Tuning an antibody Fv against a carbamoyl-phosphate synthase small chain

The starting design was an antibody Fv modelled across an acidic, mostly helical face of the carbamoyl-phosphate synthase small chain from Desulfovibrionaceae, possibly just one domain of that protein. All structures and outcomes here were computed, and none was measured.

Target: MAADERAELQSLSRDELLDVFEGGLFELVTEGKEYSDLLEMTLALGIKSFMRDKLAGLDSEELIEMFLDSERVVVELVDYAAEQGLLDEE

Starting design: VH: DVQLQQSGAELVRPGASVKLSCKASGYPFRFYDMHWVKQTPVHGLEWIGAINPRYGRTAYSQKFKGKATKTADKSSSTAYMELRSLTSEDSAVYYCTILQGREQTFAYWGQGTLVTVSS VL: DIVMTQSPKSMSMSVGERVTLSCKASENIFDVLSWYQQKPEQSPKLLIYGASTRHTGVPDRFTGSGSATDFTLTLSSVQAEDLADYYCGQQVTVRATFGAGTKLELK

A model of the two together, with the target as the first chain:
């Protein structure tokens, strides 16, 4: 349940929340599919860049709200990729 | 404190299946991928696969597709790996370990489960 | 797969000697390289991550260095309790890969 996840996330330090967020972003982006080593490394670097540029200024409550709102996360990732010139068509 | 407590040694016959467990405590189990690693003298440490307990999604190395099945039970904070159609090649020590997200390293390991397949 | 190559396969030394272990990656893994210590009948223990960052509780005599494809673990003064196998591993991709290990033996 989202309520159970919220309580668990609220017990974490900000550093722990960032750890959880990075893992969740990787899961969201890859959807568990296999990618070439180069593509996986590129995705991992993109996730770290996203976290540095978009999440560094958020406090723990803001991080929790964003983590639990997967639609918002997707929008933010797509917008960030466009800002960085990483979207070459779609 | 993070702890990964693995199930005990298994002595099994060829063709059987075995289900190994890894009980986690001291961290938010559902938010971290659980990884499984096989160790033999011949091949050293080999990554088998991972499971994300929150979404249930799995990844497998190509070598272990069809051999290993991973599940996770969030209510008991326990990950499972079933190995089927066992052969002598499956005799090994099997570890569970978790990936530290931002550090990208395996800081915490279970104690290992010895599986011996004997004819 | 990213192949991790360790050398030497083994070495023997006296307490107090300086030792250097090599780990090379077949592809650029940046600094996403870990070193693990494994003593007989124990699980791997993390020593170094991020190529050069010591894990909590790891003695200062262990130093990691390198980047991209060439990495080194240095023990400045080997102690008796350092008898172990040493592995490098990468996790820049989901499929982790490990070197074959270096066995450190004391004379």
């Amino acid at each position: 349940m989202a309520a159970d996840e919220r309580a668990e996330l609220q017990s974490l330090s900000r550093d722990e929340l960032l750890d959880v967020f990075e893992g969740g972003l990787f899961e969201l982006v890859t959807e568990g599919k296999e990618y070439s080593d180069l593509l996986e490394m590129t995705l991992a670097l993109g996730i770290k860049s996203f976290m540095r540029d978009k999440l560094a200024g958020l406090d723990s409550e803001e991080l929790i709200e964003m983590f639990l709102d997967s639609e918002r996360v997707v929008v933010e990732l797509v917008d960030y990729a466009a800002e960085q010139g990483l979207l070459d068509e779609e | 404190d993070v702890q990964l407590q693995q199930s005990g040694a298994e002595l099994v016959r060829p063709g059987a299946s075995v289900k190994l467990s890894c009980k986690a405590s001291g961290y938010p189990f559902r938010f971290y991928d659980m990884h499984w690693v096989k160790q033999t003298p011949v091949h050293g440490l080999e990554w088998i696969g991972a499971i994300n307990p929150r979404y249930g999604r799995t990844a497998y190395s190509q070598k272990f597709k069809g051999k290993a099945t991973k599940t996770a039970d969030k209510s008991s904070s326990t990950a499972y790996m079933e190995l089927r159609s066992l052969t002598s090649e499956d005799s090994a020590v099997y570890y569970c370990t978790i990936l530290q997200g931002r550090e990208q390293t395996f800081a915490y390991w279970g104690q290992g489960t010895l599986v011996t397949v004997s004819s | 797969d990213i192949v991790m190559t360790q050398s030497p396969k083994s070495m023997s030394m006296s307490v107090g000697e300086r030792v250097t272990l090599s780990c090379k990656a077949s592809e650029n893994i940046f600094d996403v390289l870990s070193w693990y210590q494994q003593k007989p009948e124990q699980s791997p223990k993390l020593l170094i991550y991020g190529a050069s960052t010591r894990h909590t509780g790891v003695p200062d005599r262990f130093t990691g260095s390198g980047s991209a494809t060439d990495f080194t673990l240095t023990l400045s003064s080997v102690q008796a309790e350092d008898l172990a196998d040493y592995y490098c591993g990468q996790q820049v991709t989901v499929r982790a890969t490990f070197g074959a290990g270096t066995k450190l033996e004391l004379k």

Numbering is sequential along each chain. Binder residues carry VH or VL, and unlabelled residues are the target's. VH F31 lay against E5, E8, L9, V20 and F67, flanked by VH R30 and VH R54, which paired with nearby glutamates. VH R57 formed a salt bridge with E27, and VH R102 reached along D15, L18, D19 and E22. The light chain covered F26, D37, E40, M41 and L45.

The first mutant was VH F29Y + VL T93K. VH F29 had only grazed E8, while VL T93 rested against D37 and E40. The mutant was expected to be a much weaker binder, and no reliable pose emerged. Lysine looks attractive beside acidic residues, but it may have been too long here, or the tyrosine may have disturbed its loop. The starting design remained the working design.

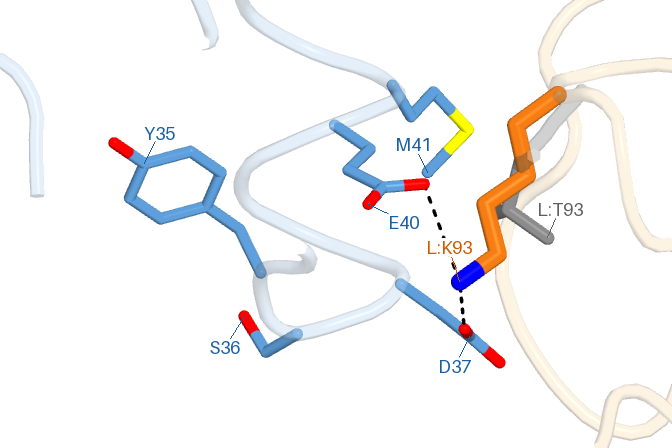
VL T93K near target D37, E40 and M41, with the old side chain gray, the new one orange and target residues blue. These views use one predicted model apiece and draw its polar contacts as dashes; a bond that most other predictions lack is treated as absent in the text.

In VH F31I + VH Q104Y, the phenylalanine left its patch around L9, V20 and F67, and the glutamine had been hydrogen bonded to K48. This was expected to be a weaker binder and was set aside. The tyrosine hydrogen bonded to E22, but the isoleucine sat against L12, E16 and V20, and VH R30 lost E5. A smaller, branched side chain may not have held the loop where the ring did, although the tyrosine could also have contributed.

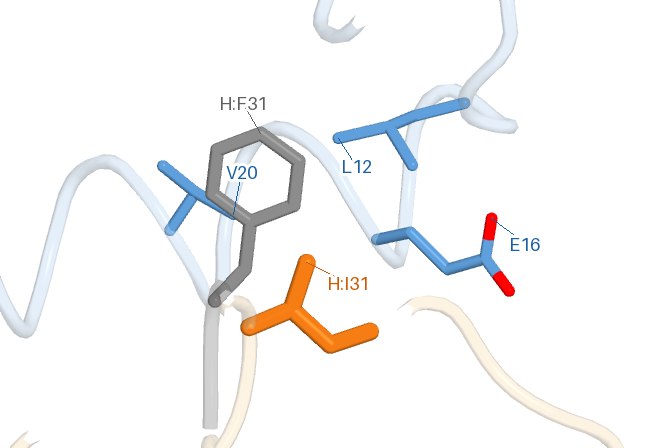
VH F31I with target L12, E16 and V20, the old binder overlaid on the new pose.

VH R30S + VH R54A replaced arginines that both formed salt bridges with E5, with VH R30 also pairing with E8 and VH R54 touching F67. A much weaker binder was expected, with no dependable pose, and the pair was dropped. Short neutral side chains presumably could not replace either the reach or the charge.

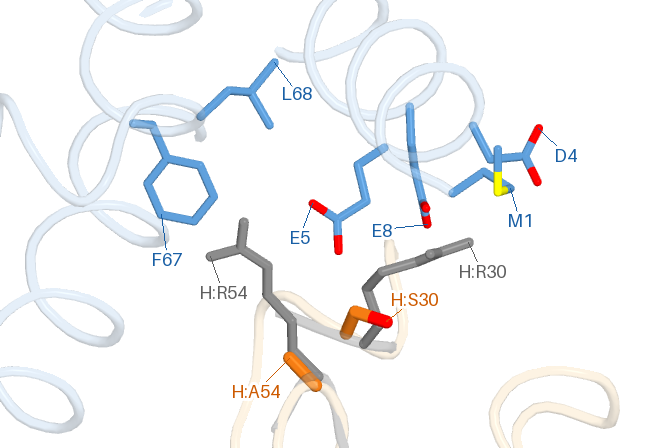
VH R30S + VH R54A near target E5, E8 and F67, overlaid on the earlier pose.

VH R54L + VL E27D changed that same E5 and F67 partner, along with a glutamate lying close to the like-charged D37. The mutant was expected to be a weaker binder and was not kept. Neither new residue held a steady contact, and VH R30 and VH F31 also lost touch with E5. That suggested VH R54 helped seat this whole corner, though its effect was not isolated.

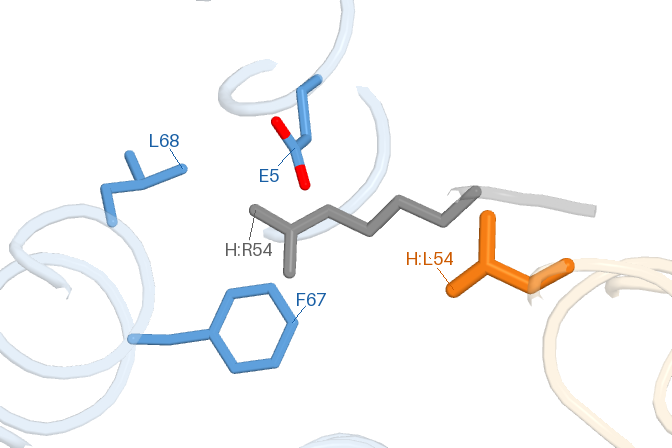
VH R54L beside target E5, F67 and L68.

Next came VL N28R + VL Q91A. The asparagine had brushed M41, and the glutamine had no lasting target contact. Expected to be a stronger binder, this mutant became the working design. The arginine still only brushed M41 and the alanine made no steady contact, so the contacts did not explain the gain.

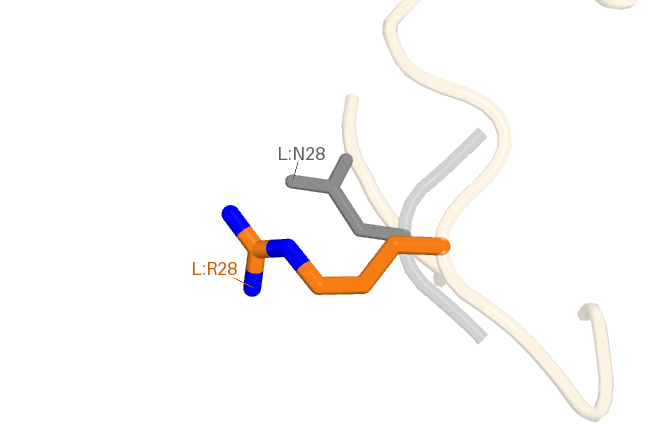
VL N28R, with no target residue close enough to draw.

VL R28K exchanged that lightly touching arginine for the other long cation. It was expected to be about as strong a binder, so the arginine stayed. Lysine grazed M41 in the same way, suggesting that nothing depended on the guanidinium group.

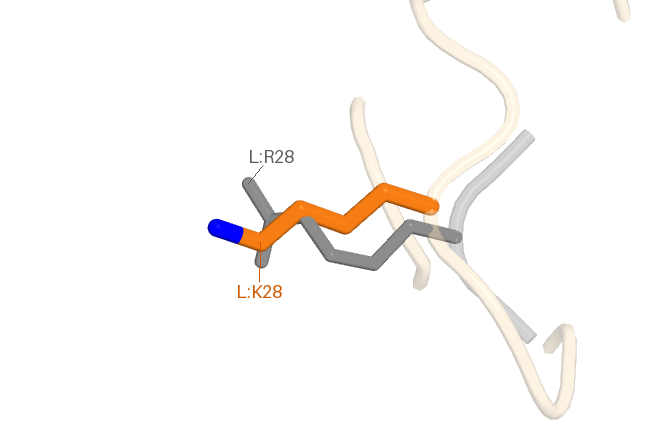
VL R28K, with no target residue within drawing range.

VH Q104R altered a glutamine that, in the working design, only skimmed A44 and K48. The result was expected to be a stronger binder and was carried forward. The arginine lightly touched F26 and A44, while VL E27 gained contact with D37 and VH R57 lost some with E27 and E31. Added positive charge may have suited the acidic surface, but no new salt bridge appeared to support that reading.

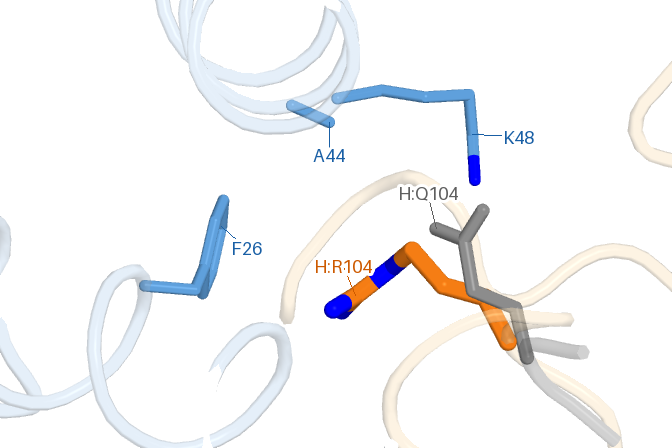
VH Q104R with target F26, A44 and K48.

VH F31L + VH G101T replaced the ring on the L9, V20 and F67 patch and a glycine whose backbone hydrogen bonded to D19. This mutant was expected to be a far weaker binder and was discarded. It had no trustworthy pose to inspect. Leucine may have filled the patch poorly, or a branched threonine may have strained a loop shape that glycine allowed.

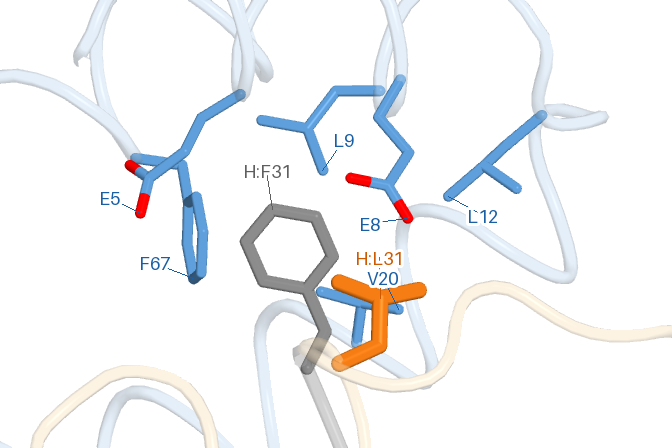
VH F31L among target E5, E8, L9, V20 and F67, overlaid on the earlier pose.

In VH T105I + VL V94N, the threonine had no steady contact, whereas the valine lay against F26 and E40 and bonded to E40 through its backbone. A binder of similar strength was expected, leaving the working design unchanged. The isoleucine found no partner either. The asparagine kept F26 and the backbone hydrogen bond, which may have mattered more than the side chain.

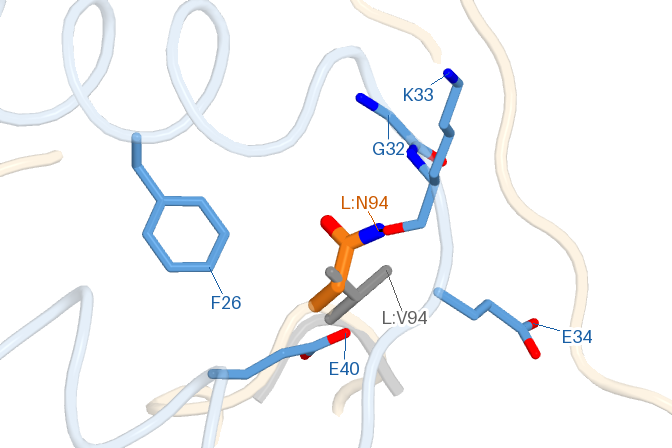
VL V94N near target F26, E34 and E40.

VL R28N put the original asparagine back in place of the arginine grazing M41. It was expected to be neither a stronger nor a weaker binder, and VL R28 was retained. The asparagine grazed M41 too. With all the residues tried there behaving alike, the earlier gain probably came from VL Q91A, perhaps through loop shape, although this reversion was made with VH Q104R already present.

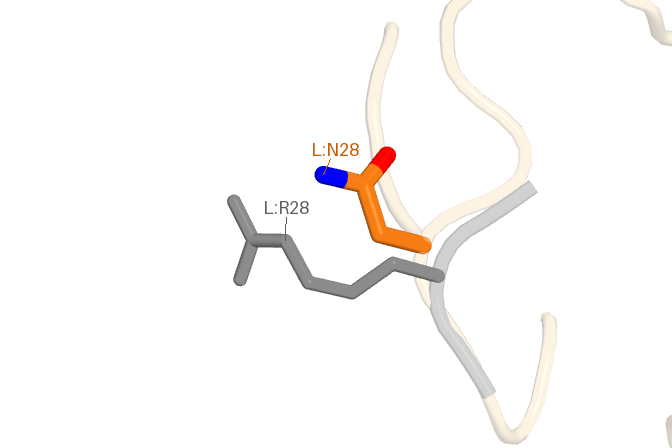
VL R28N, with no target residue near enough to show.

VL V94S shortened the valine that touched F26 and E40. Again the mutant was expected to be a comparable binder, and the valine stayed. Serine gave up F26 but kept the backbone bond to E40 and added a side-chain hydrogen bond to it, while VH R102 lost its salt bridge with E22. These changes may have roughly cancelled.

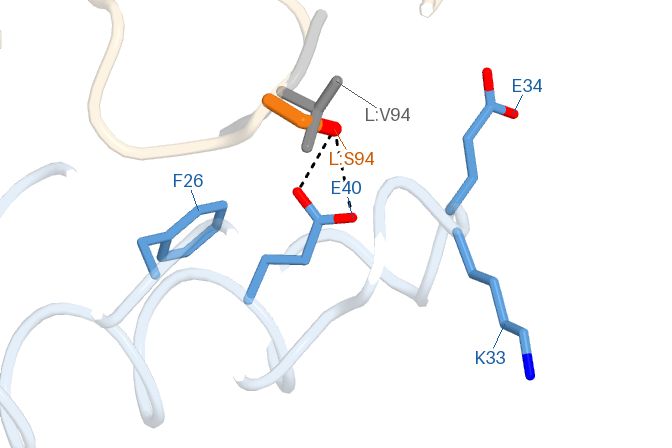
VL V94S near target F26, E34 and E40.

VH D33N + VL V32N changed an aspartate sitting close to the like-charged E27 and a valine with no steady contact. This was expected to be a stronger binder, and both substitutions joined the working design. VH N33 lightly touched E27, and VL N32 brushed M41 and L45. VL I29 also came against M41, and the backbone of VL D1 bonded to D37. Relieving repulsion with a neutral residue of similar shape was a plausible cause, but improved light-chain seating could have shared the credit.

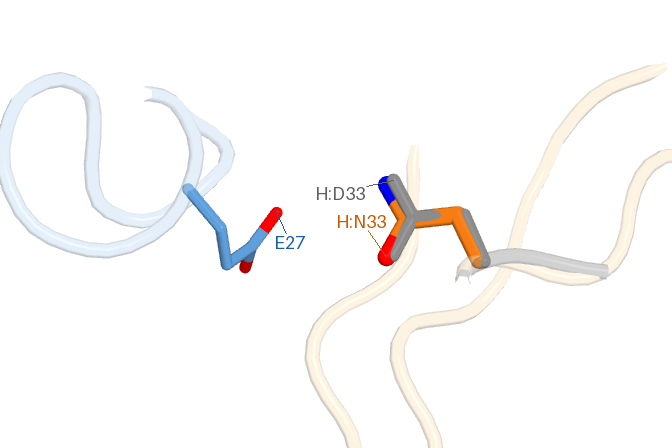
VH D33N beside target E27.

VH N52G removed a side chain that rested on E27. The mutant was expected to be a weaker binder, so the asparagine was kept. Glycine hardly reached E27, and VH R57 lost its salt bridge to that residue. The asparagine probably helped hold the glutamate and arginine together.

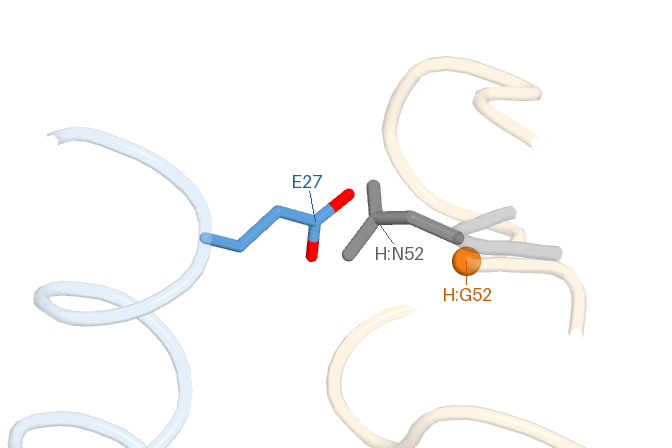
VH N52G beside target E27.

VH R30Y + VH F31E replaced the arginine paired with E5 and E8 and the neighbouring phenylalanine that reached L9, V20 and F67. A much weaker binder was expected, no convincing pose was found, and neither substitution was adopted. Losing a cation while putting an acid on a partly hydrophobic patch edged by glutamates was a likely explanation.

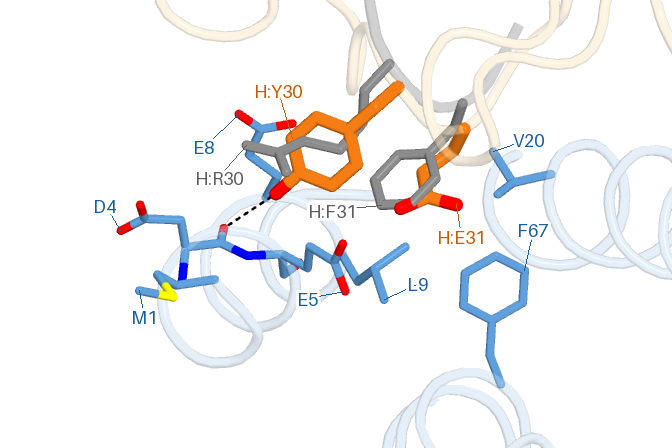
VH R30Y + VH F31E near target E5, E8, L9, V20 and F67.

VH G101F put a ring on the glycine that bonded to D19 through its backbone. It was expected to be a weaker binder, and the glycine stayed. The backbone bond survived and the ring lay against E22, G23 and F26, but VL I29 and VL F30 lost M41, and VL T93 lost E40. The added bulk seemed to prop the light chain away from the target, so new local contacts came at a cost elsewhere.

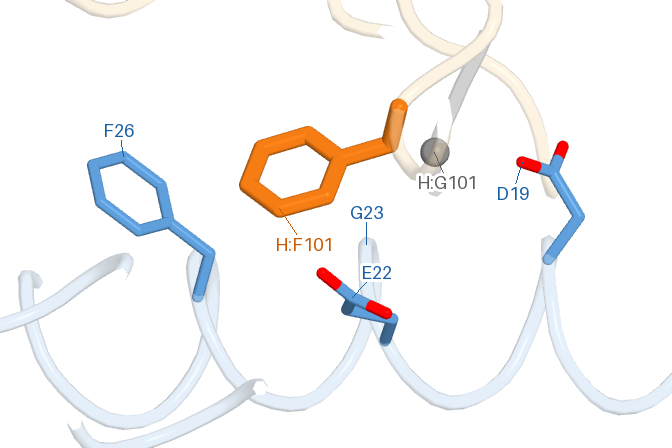
VH G101F with target D19, E22, G23 and F26.

The best design overall carried VH D33N + VH Q104R + VL N28R + VL Q91A + VL V32N. It was expected to be a much stronger binder than the start, and its interface was predicted with confidence.

Final design: VH: DVQLQQSGAELVRPGASVKLSCKASGYPFRFYNMHWVKQTPVHGLEWIGAINPRYGRTAYSQKFKGKATKTADKSSSTAYMELRSLTSEDSAVYYCTILQGRERTFAYWGQGTLVTVSS VL: DIVMTQSPKSMSMSVGERVTLSCKASERIFDNLSWYQQKPEQSPKLLIYGASTRHTGVPDRFTGSGSATDFTLTLSSVQAEDLADYYCGQAVTVRATFGAGTKLELK

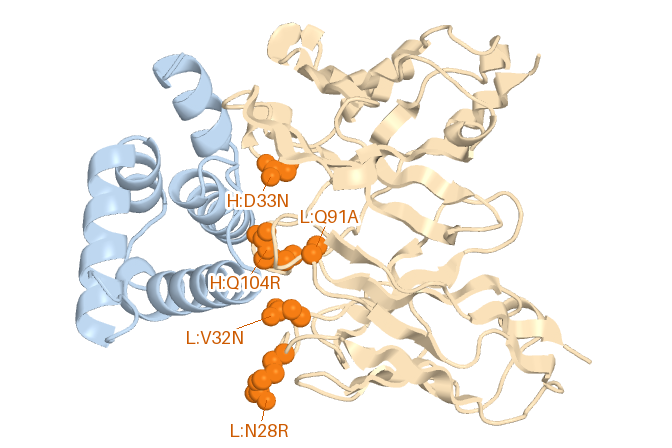
The whole final complex, with the target pale blue, the binder pale orange and side chains that differ from the start as orange spheres.

The predictions favored an aromatic ring at VH 31 on L9, V20 and F67, flanked by arginines at VH 30 and VH 54 for the E5 and E8 corner, though these positions were only changed in pairs. Around E27, they favored asparagine at VH 52 supporting VH R57, and probably a neutral residue at VH 33. In the third heavy-chain loop, they favored glycine at VH 101 and arginine at VH 104, which lay against F26 in the final model. VH R102 spanned L18, D19 and E22 there, but was never varied.

On the light chain, the favored arrangement kept hydrophobic VL I29, VL F30 and VL V92 against M41, with the backbone of VL 94 bonded to E40. VL 28 and VL 94 tolerated the side chains tried, while alanine at VL 91 and asparagine at VL 32 arrived in favorable pairs. The predictions argued against stripping the arginines around E5, placing acids beside the target's glutamates, and adding bulk at VH 101. Nor did they reward positive charge everywhere on this acidic target, since it made no clear difference at VL 28.